Design review of a minibinder against Bacillus pumilus BPUM_2431

The starting design was a 74-residue minibinder that laid one strand and one helix against the UPF0735 ACT domain-containing protein BPUM_2431 of Bacillus pumilus. None of these binders was made or assayed, and all structures and effects on binding are predictions.

Target sequence, possibly a single domain of the protein: MKEETFYLVREDVLPDAMRKTLEVKKLLDRKKADSVADAVQQADLSRSAFYKYRDAVFPFYTMVKEQIITLFFHLEDRSGALSRLLQIVADSGCNVLSIHQTIPLQGRANVTLSISTAGMADDINTVMNQLRKLEFVEKVEILGSGA

Starting design: GRRRLRLRLRGTFPDGSDAEAVINLRVTPAELGRRAEALVRSAERRFRREPSRRRFQRLLIEVARAIERQARAR

The two are predicted to dock like this:
């Protein structure tokens, strides 16, 4: 069975487009750029090249260090609740690693969601506030962050 | 009445860690359940072809939306 394979490569031998991709990620991660368009211009990289390499080239510490947060939701069981919740998490730059939704009882369901915050555009409080504002979310809380 | 259905999407990320989604649903009717299972199986196949955290996330959203659309068709 063949899957994606990754290798460790020193920065000084990377082709320029790959190196600049890492710089764009750094600018965005550190809030030194307001948008992808801004970041790629600062790094002198085309937007298309950035998207070509974005999911292929990573700093080594990202491969070793992971910030994983577990969120717990009390939801009303209504159509579109799950898809909307997942989209907000995705739009924040977080990655969903696991999800468990219980069987709905009395019109309510619980969702446990483990997410990686390594790519998060804002802080976790901003994401939590967005999630709390959803009409079908009765409660959302952070259960743990890997400690 | 409504029935209970468990949808499970499983795979492995490139770093060897497990990707898992367990979504429990109440569905009426049984046809919706079979269609939801087919969508999950299709998503799992596509994920295995090009596994990544972003694809896993996109596939979860796609599956959730498709289930929602089928439930509303009733």
């Amino acid at each position: 069975m063949k899957e994606e394979t990754f290798y460790l490569v020193r920065e000084d031998v990377l082709p320029d487009a790959m190196r600049k991709t890492l710089e764009v990620k750094k600018l965005l991660d550190r809030k030194k750029a307001d948008s992808v368009a801004d970041a790629v211009q600062q790094a002198d990289l085309s937007r298309s090249a950035f998207y070509k390499y974005r999911d292929a080239v990573f700093p080594f510490y990202t491969m070793v260090k992971e910030q994983i947060i577990t969120l717990f939701f009390h939801l009303e069981d209504r159509s579109g609740a799950l898809s909307r919740l997942l989209q907000i998490v995705a739009d924040s730059g977080c990655n969903v690693l696991s999800i468990h939704q219980t069987i709905p009882l009395q019109g309510r369901a619980n969702v446990t969601l483990s997410i990686s915050t390594a790519g998060m555009a804002d802080d976790i409080n901003t994401v939590m506030n967005q999630l709390r504002k959803l009409e079908f979310v009765e409660k959302v809380e952070i259960l743990g962050s890997g400690a | 009445g409504r029935r209970r259905l468990r949808l499970r999407l499983r795979g492995t990320f490139p770093d060897g860690s497990d990707a898992e989604a367990v979504i429990n649903l109440r569905v009426t009717p049984a046809e919706l359940g079979r269609r939801a299972e087919a969508l999950v199986r299709s998503a799992e196949r596509r994920f295995r072809r090009e596994p990544s955290r972003r694809r896993f996330q996109r596939l979860l959203i796609e599956v959730a939306r498709a289930i929602e659309r089928q439930a509303r068709a009733r």

The binder's second strand paired with a target strand, with E20, V22 and N24 making backbone hydrogen bonds along target I99 and Q101. Its second helix covered the adjoining surface. At one end, binder R53 and Q57 lay near target N95 and V96. In the middle, binder L60, I61 and A64 faced a hydrophobic patch that included target L82, L86, V96 and I99. At the far end, binder E68 and R72 reached the loop at S79 and G80 that leads into a target helix.

Candidate 1. R72→T scored above the starting design and became the current lead. The arginine, late in the binder's second helix, had hydrogen-bonded to target S79, whereas the threonine rested against that serine. Binder R53 also gained a hydrogen bond to target S116. A short side chain may have met this loop at less cost in flexibility than a long one.

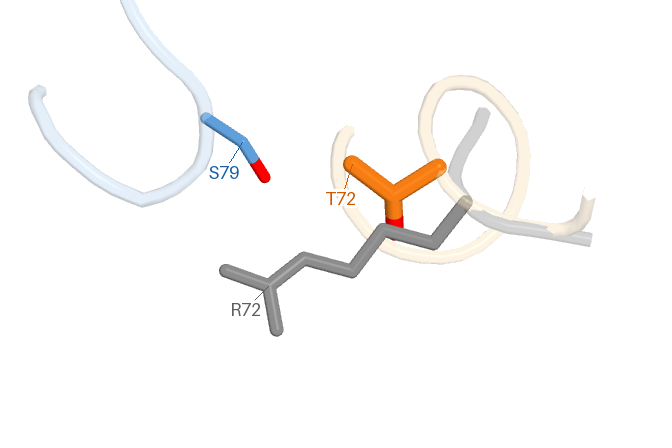
R72→T beside target S79, with the old side chain in gray, the new one in orange and target residues in blue. Each close-up shows one of several predicted models, with close polar atoms joined by dashes; the text goes by what most predictions agree on, which may be fewer bonds.

Candidate 2. With A21→G + N24→Y, computed binding went down sharply. Binder A21 had only grazed target I99, but N24 had hydrogen-bonded to target Q101 and lain against T102 and I103. The mutant could not be placed reliably on the target. Glycine tends to loosen a strand, and tyrosine may have been too bulky for the asparagine's site, but their effects were not separated.

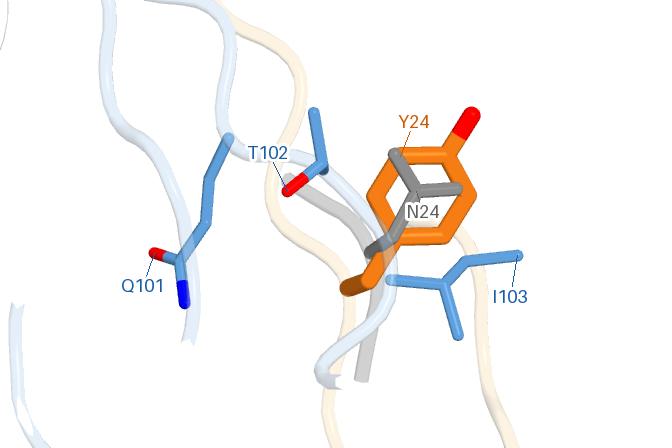
N24→Y with target Q101, T102 and I103.

Candidate 3. S52→T + Q57→N scored far below the current lead. Binder position 52, in a loop, made no lasting contact in either form. The shorter amide at 57 kept the hydrogen bonds to the backbone of target C94 and V96 and still touched A90, but stopped packing against N95 and V96. Binder E20 also moved its backbone pairing from target I99 to L97 and S98, and the binder's first strand lost contacts. Glutamine's extra reach may have mattered, although it was not examined alone.

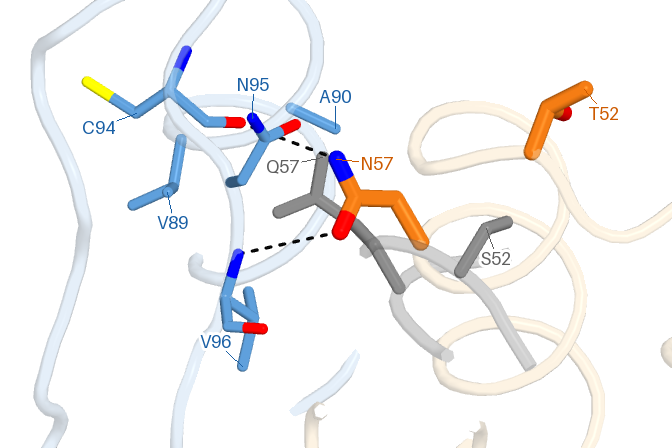
Q57→N and S52→T, with target V89, A90, C94, N95 and V96.

Candidate 4. A21→I + N24→E + R26→W + A64→I was computed to be favorable, and all four mutations were carried forward. The pose shifted. Binder E24 paired with the backbone of target I99 and Q101 and hydrogen-bonded to H100. Binder W26, replacing an arginine that had only brushed target P104, hydrogen-bonded to Q101 and covered T102, I103 and P104. The isoleucine at 21 met target L97, and the one at 64 reached target L86 and I99 as well as the alanine's partners, L82 and S83. Binder R2 gained a salt bridge to target D77, while binder R4, F13 and E20 lost contacts. Fuller burial of hydrophobic surface was a plausible cause, but no single mutation could be credited.

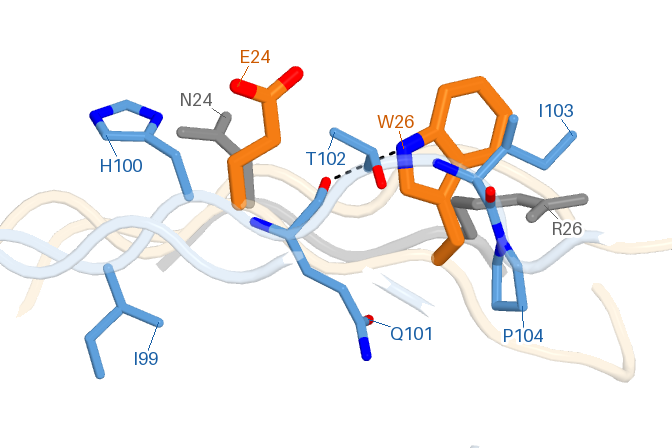
N24→E and R26→W along target I99 to P104, with the old binder laid onto the new pose.

Candidate 5. E24→F + W26→D + Q57→T + E68→W sent computed binding far down, and no dependable pose emerged. In the current lead, E24 and W26 had held the target strand, Q57 had bonded to the backbone of target V96, and E68 had bonded to the backbone of target L82 and S83. Disturbing the strand and both ends of the helix together probably left too little to locate the binder.

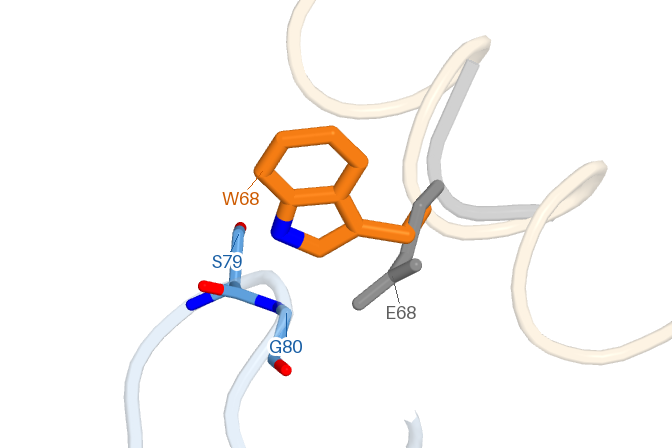
E68→W near target S79 and G80, with the old binder superimposed on the new pose.

Candidate 6. E24→R + W26→L + I61→D + E68→D was computed to be strongly unfavorable. The binder adopted a different pose, in which none of the new residues kept a steady hold on the target. Binder I61 had lain against target L86 and Q87, and burying an aspartate beside that leucine would be expected to be costly. The charge reversal at 24 and the smaller side chains at 26 and 68 could also have contributed.

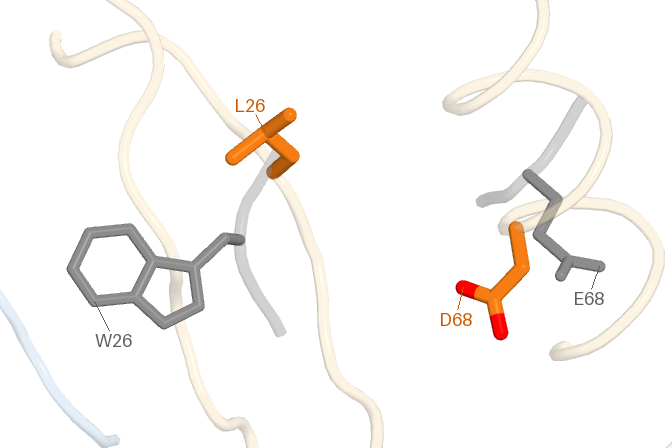
E68→D and W26→L, with the old binder laid onto the new pose and no target residue near enough to draw.

Candidate 7. R53→Q scored well below the current lead, by a large margin. The arginine had no persistent target contact at this stage, and the glutamine touched and hydrogen-bonded to target N95. Elsewhere, binder R2 left target D77 and P104 for I103, binder W26 lost its backbone hydrogen bond to target Q101, and binder I21 picked up target V96. The distant losses may have outweighed the gains, though the contacts did not reveal how the mutation caused them.

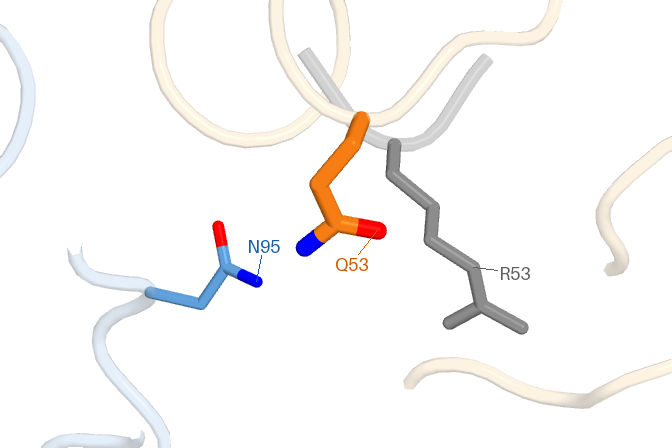
R53→Q beside target N95.

Candidate 8. T72→A left computed binding about level, and the threonine stayed. In this pose both residues only skimmed target S79. Binder R65 gained contact with target S83, while binder W26 lost its backbone hydrogen bond to target Q101. The threonine's hydroxyl and branching appeared to add little here.

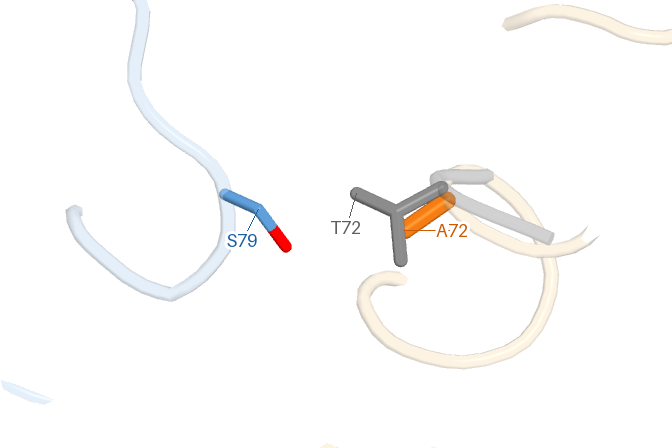
T72→A beside target S79.

Candidate 9. For E24→V + W26→I + R65→H + E68→N, computed binding went down steeply. The residues replaced had engaged the target strand from I99 onward, target Q87, and the start of the target helix. Valine and isoleucine generally suit strands, but they lack glutamate's polar tip and tryptophan's broad face. With no trustworthy pose for the mutant, the cause remained uncertain.

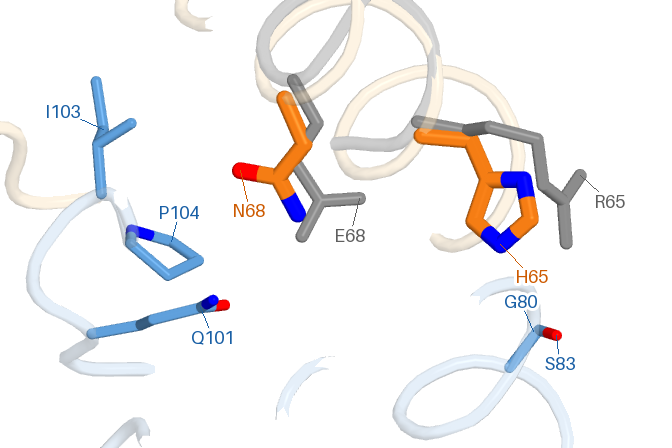
E68→N and R65→H with target G80, S83, Q101, I103 and P104, the old binder overlaid on the new pose.

Candidate 10. V22→P + R53→Q scored above the current lead and replaced it. The proline kept the backbone hydrogen bond to target I99, presumably through its carbonyl since it has no amide hydrogen, and added packing against S98. Binder Q53 settled against target N95, and binder R65 against target S83. Because R53→Q alone had been strongly unfavorable on the same design, the gain pointed to the proline, at least in the company of Q53. Its ring may have fixed the strand in a shape suited to the shifted pairing.

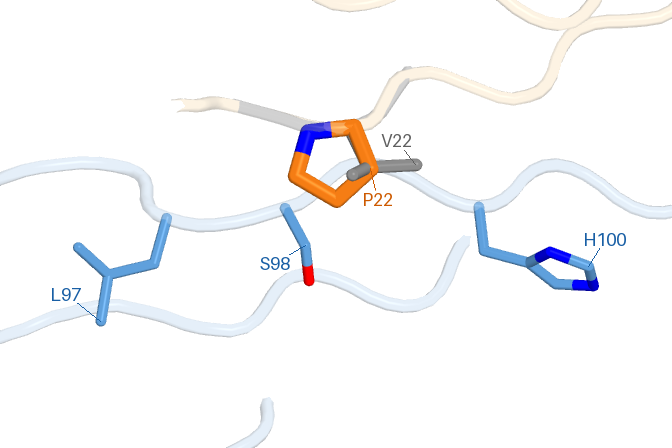
V22→P with target L97, S98 and H100.

Candidate 11. E31→D + Q53→R + E68→L + T72→R came out far below the current lead. Binder E68 had hydrogen-bonded to the backbone of target A81, L82 and S83, and to the S83 side chain. A carboxylate suits the first turn of a helix, where backbone amides lack partners, and leucine could only lean on target L82. Binder R72 regained its hydrogen bond to target S79, R53 scarcely reached target N95, and position 31 stayed out of contact. Binder W26 also lost its bonds to target Q101 and its contact with P104. Losing the helix cap was a likely cause, though not an isolated one.

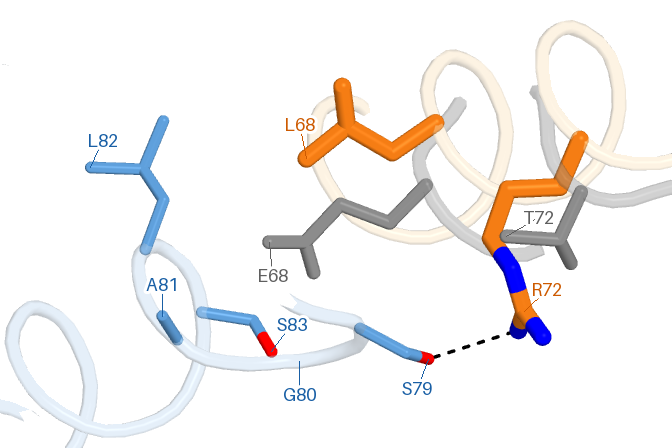
E68→L and T72→R with target S79 through S83.

Candidate 12. R8→K + W26→L + Q57→E + E68→D was computed to be very unfavorable. Binder D68, one carbon shorter than glutamate, bonded to target S79 and G80 in the loop instead of the first helical turn. Binder L26 still covered target T102 to P104 but made no hydrogen bonds to Q101, and binder R2 and L25 lost packing. Binder E57 kept the glutamine's contacts, and position 8 had none to lose. Suspicion therefore fell mainly on positions 26 and 68, although the new charge at 57 could not be cleared.

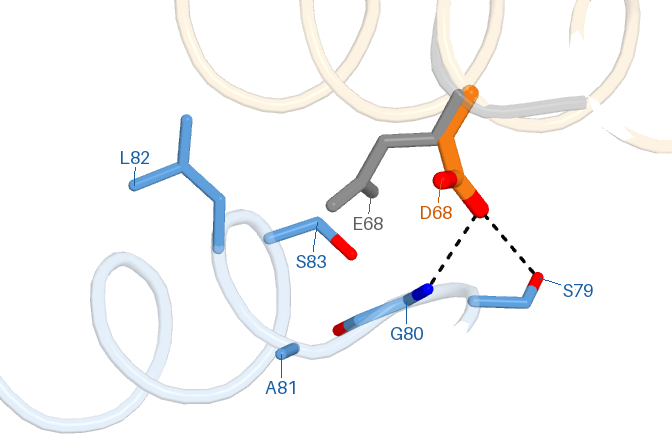
E68→D with target S79, G80, A81, L82 and S83.

Candidate 13. Computed binding went down with S17→E + V27→I. Both positions belonged to the binder's second strand, and neither held a steady contact with the target before or after. The contacts did not explain the decline.

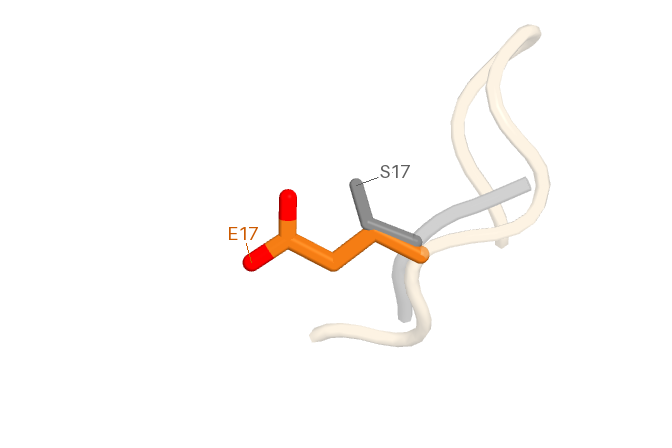
S17→E, with no target residue close enough to be shown.

Candidate 14. P22→M + L60→F + I61→D + I64→H scored far below the current lead. The binder sat differently, with M22 pairing with target I99 and Q101, and F60 lying against target L82, L86 and I99. Binder D61 and H64 formed hydrogen bonds to target S83 and Q101, respectively, but both gave up the isoleucines' contact with target L86. Polar groups seemed a poor exchange over this hydrophobic patch, although the other mutations may have shared the blame.

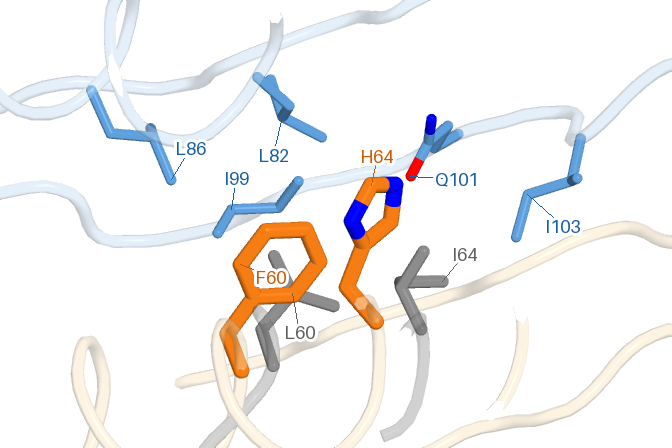
I64→H and L60→F with target L82, L86, I99, Q101 and I103, the old binder laid onto the new pose.

Candidate 15. E20→V made no appreciable difference to computed binding and was not kept. Either side chain only brushed target L97, and binder Q53 gained a hydrogen bond to target N95. Having lost its backbone pairing when the pose shifted in candidate 4, position 20 appeared to be peripheral.

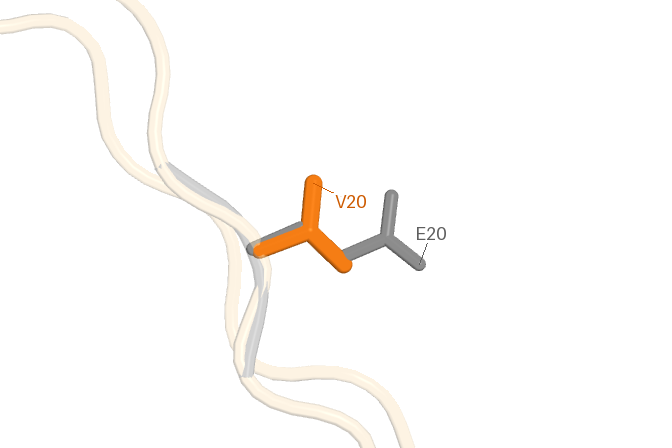
E20→V, with no target residue within drawing range.

Candidate 16. I61→V + R74→Q scored about even with the current lead, which stayed in place. The valine met target L86 and Q87 as the isoleucine had, and the binder's last residue made no stable contact in either form. Binder L25 lost its contact with target Q101, and binder E68 its bond to target A81, without evident cost. A slightly smaller hydrophobic side chain seemed sufficient at 61.

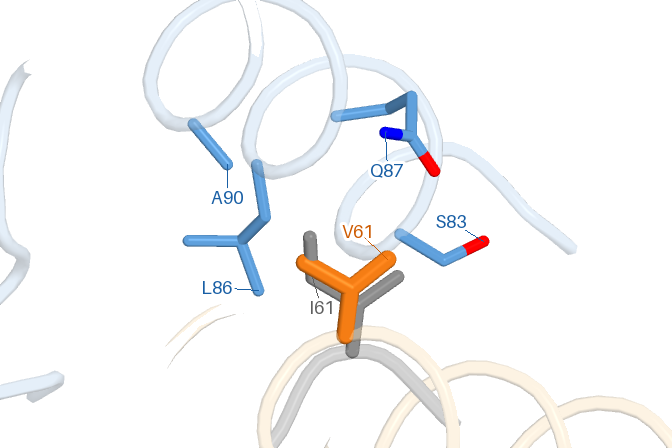
I61→V with target S83, L86, Q87 and A90.

The best design overall was candidate 10, which carried A21→I + V22→P + N24→E + R26→W + R53→Q + A64→I + R72→T. It scored far above the starting design, and its interface was predicted with confidence.

Final design: GRRRLRLRLRGTFPDGSDAEIPIELWVTPAELGRRAEALVRSAERRFRREPSQRRFQRLLIEVIRAIERQATAR

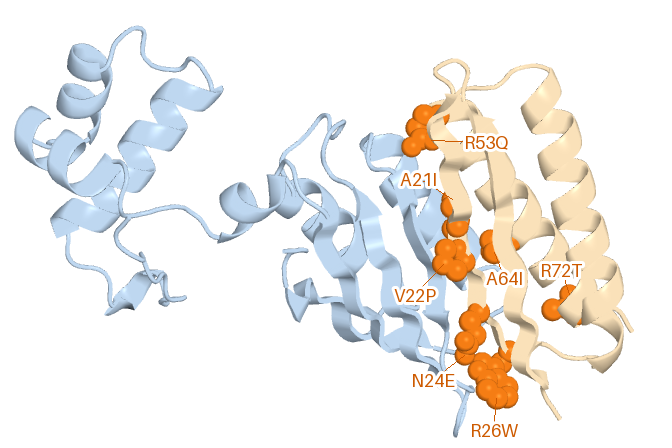
The whole final complex, with the target in pale blue, the binder in pale orange and the side chains that differ from the start as orange spheres.

The predictions favored a binder that paired a strand with target I99 and Q101 and covered the neighboring hydrophobic patch with a helix. On the strand, the preferred combination was I21 against target L97, P22 against S98, E24 bonding to H100, and a broad aromatic W26 across T102 to P104. On the helix, it was aliphatic side chains at 60, 61 and 64 over target L82, L86, V96 and I99. Long polar residues flanked these, with binder Q57 reaching the backbone of target V96 and binder E68 capping the target helix. Binder positions 20 and 72 tolerated valine and alanine, respectively.

The predictions disfavored candidates that shortened Q57, replaced E68 or W26, or put aspartate at 61 or histidine at 64, although each of those mutations came with others. They also disfavored glutamine at 53 without proline at 22, so those two residues are best carried together.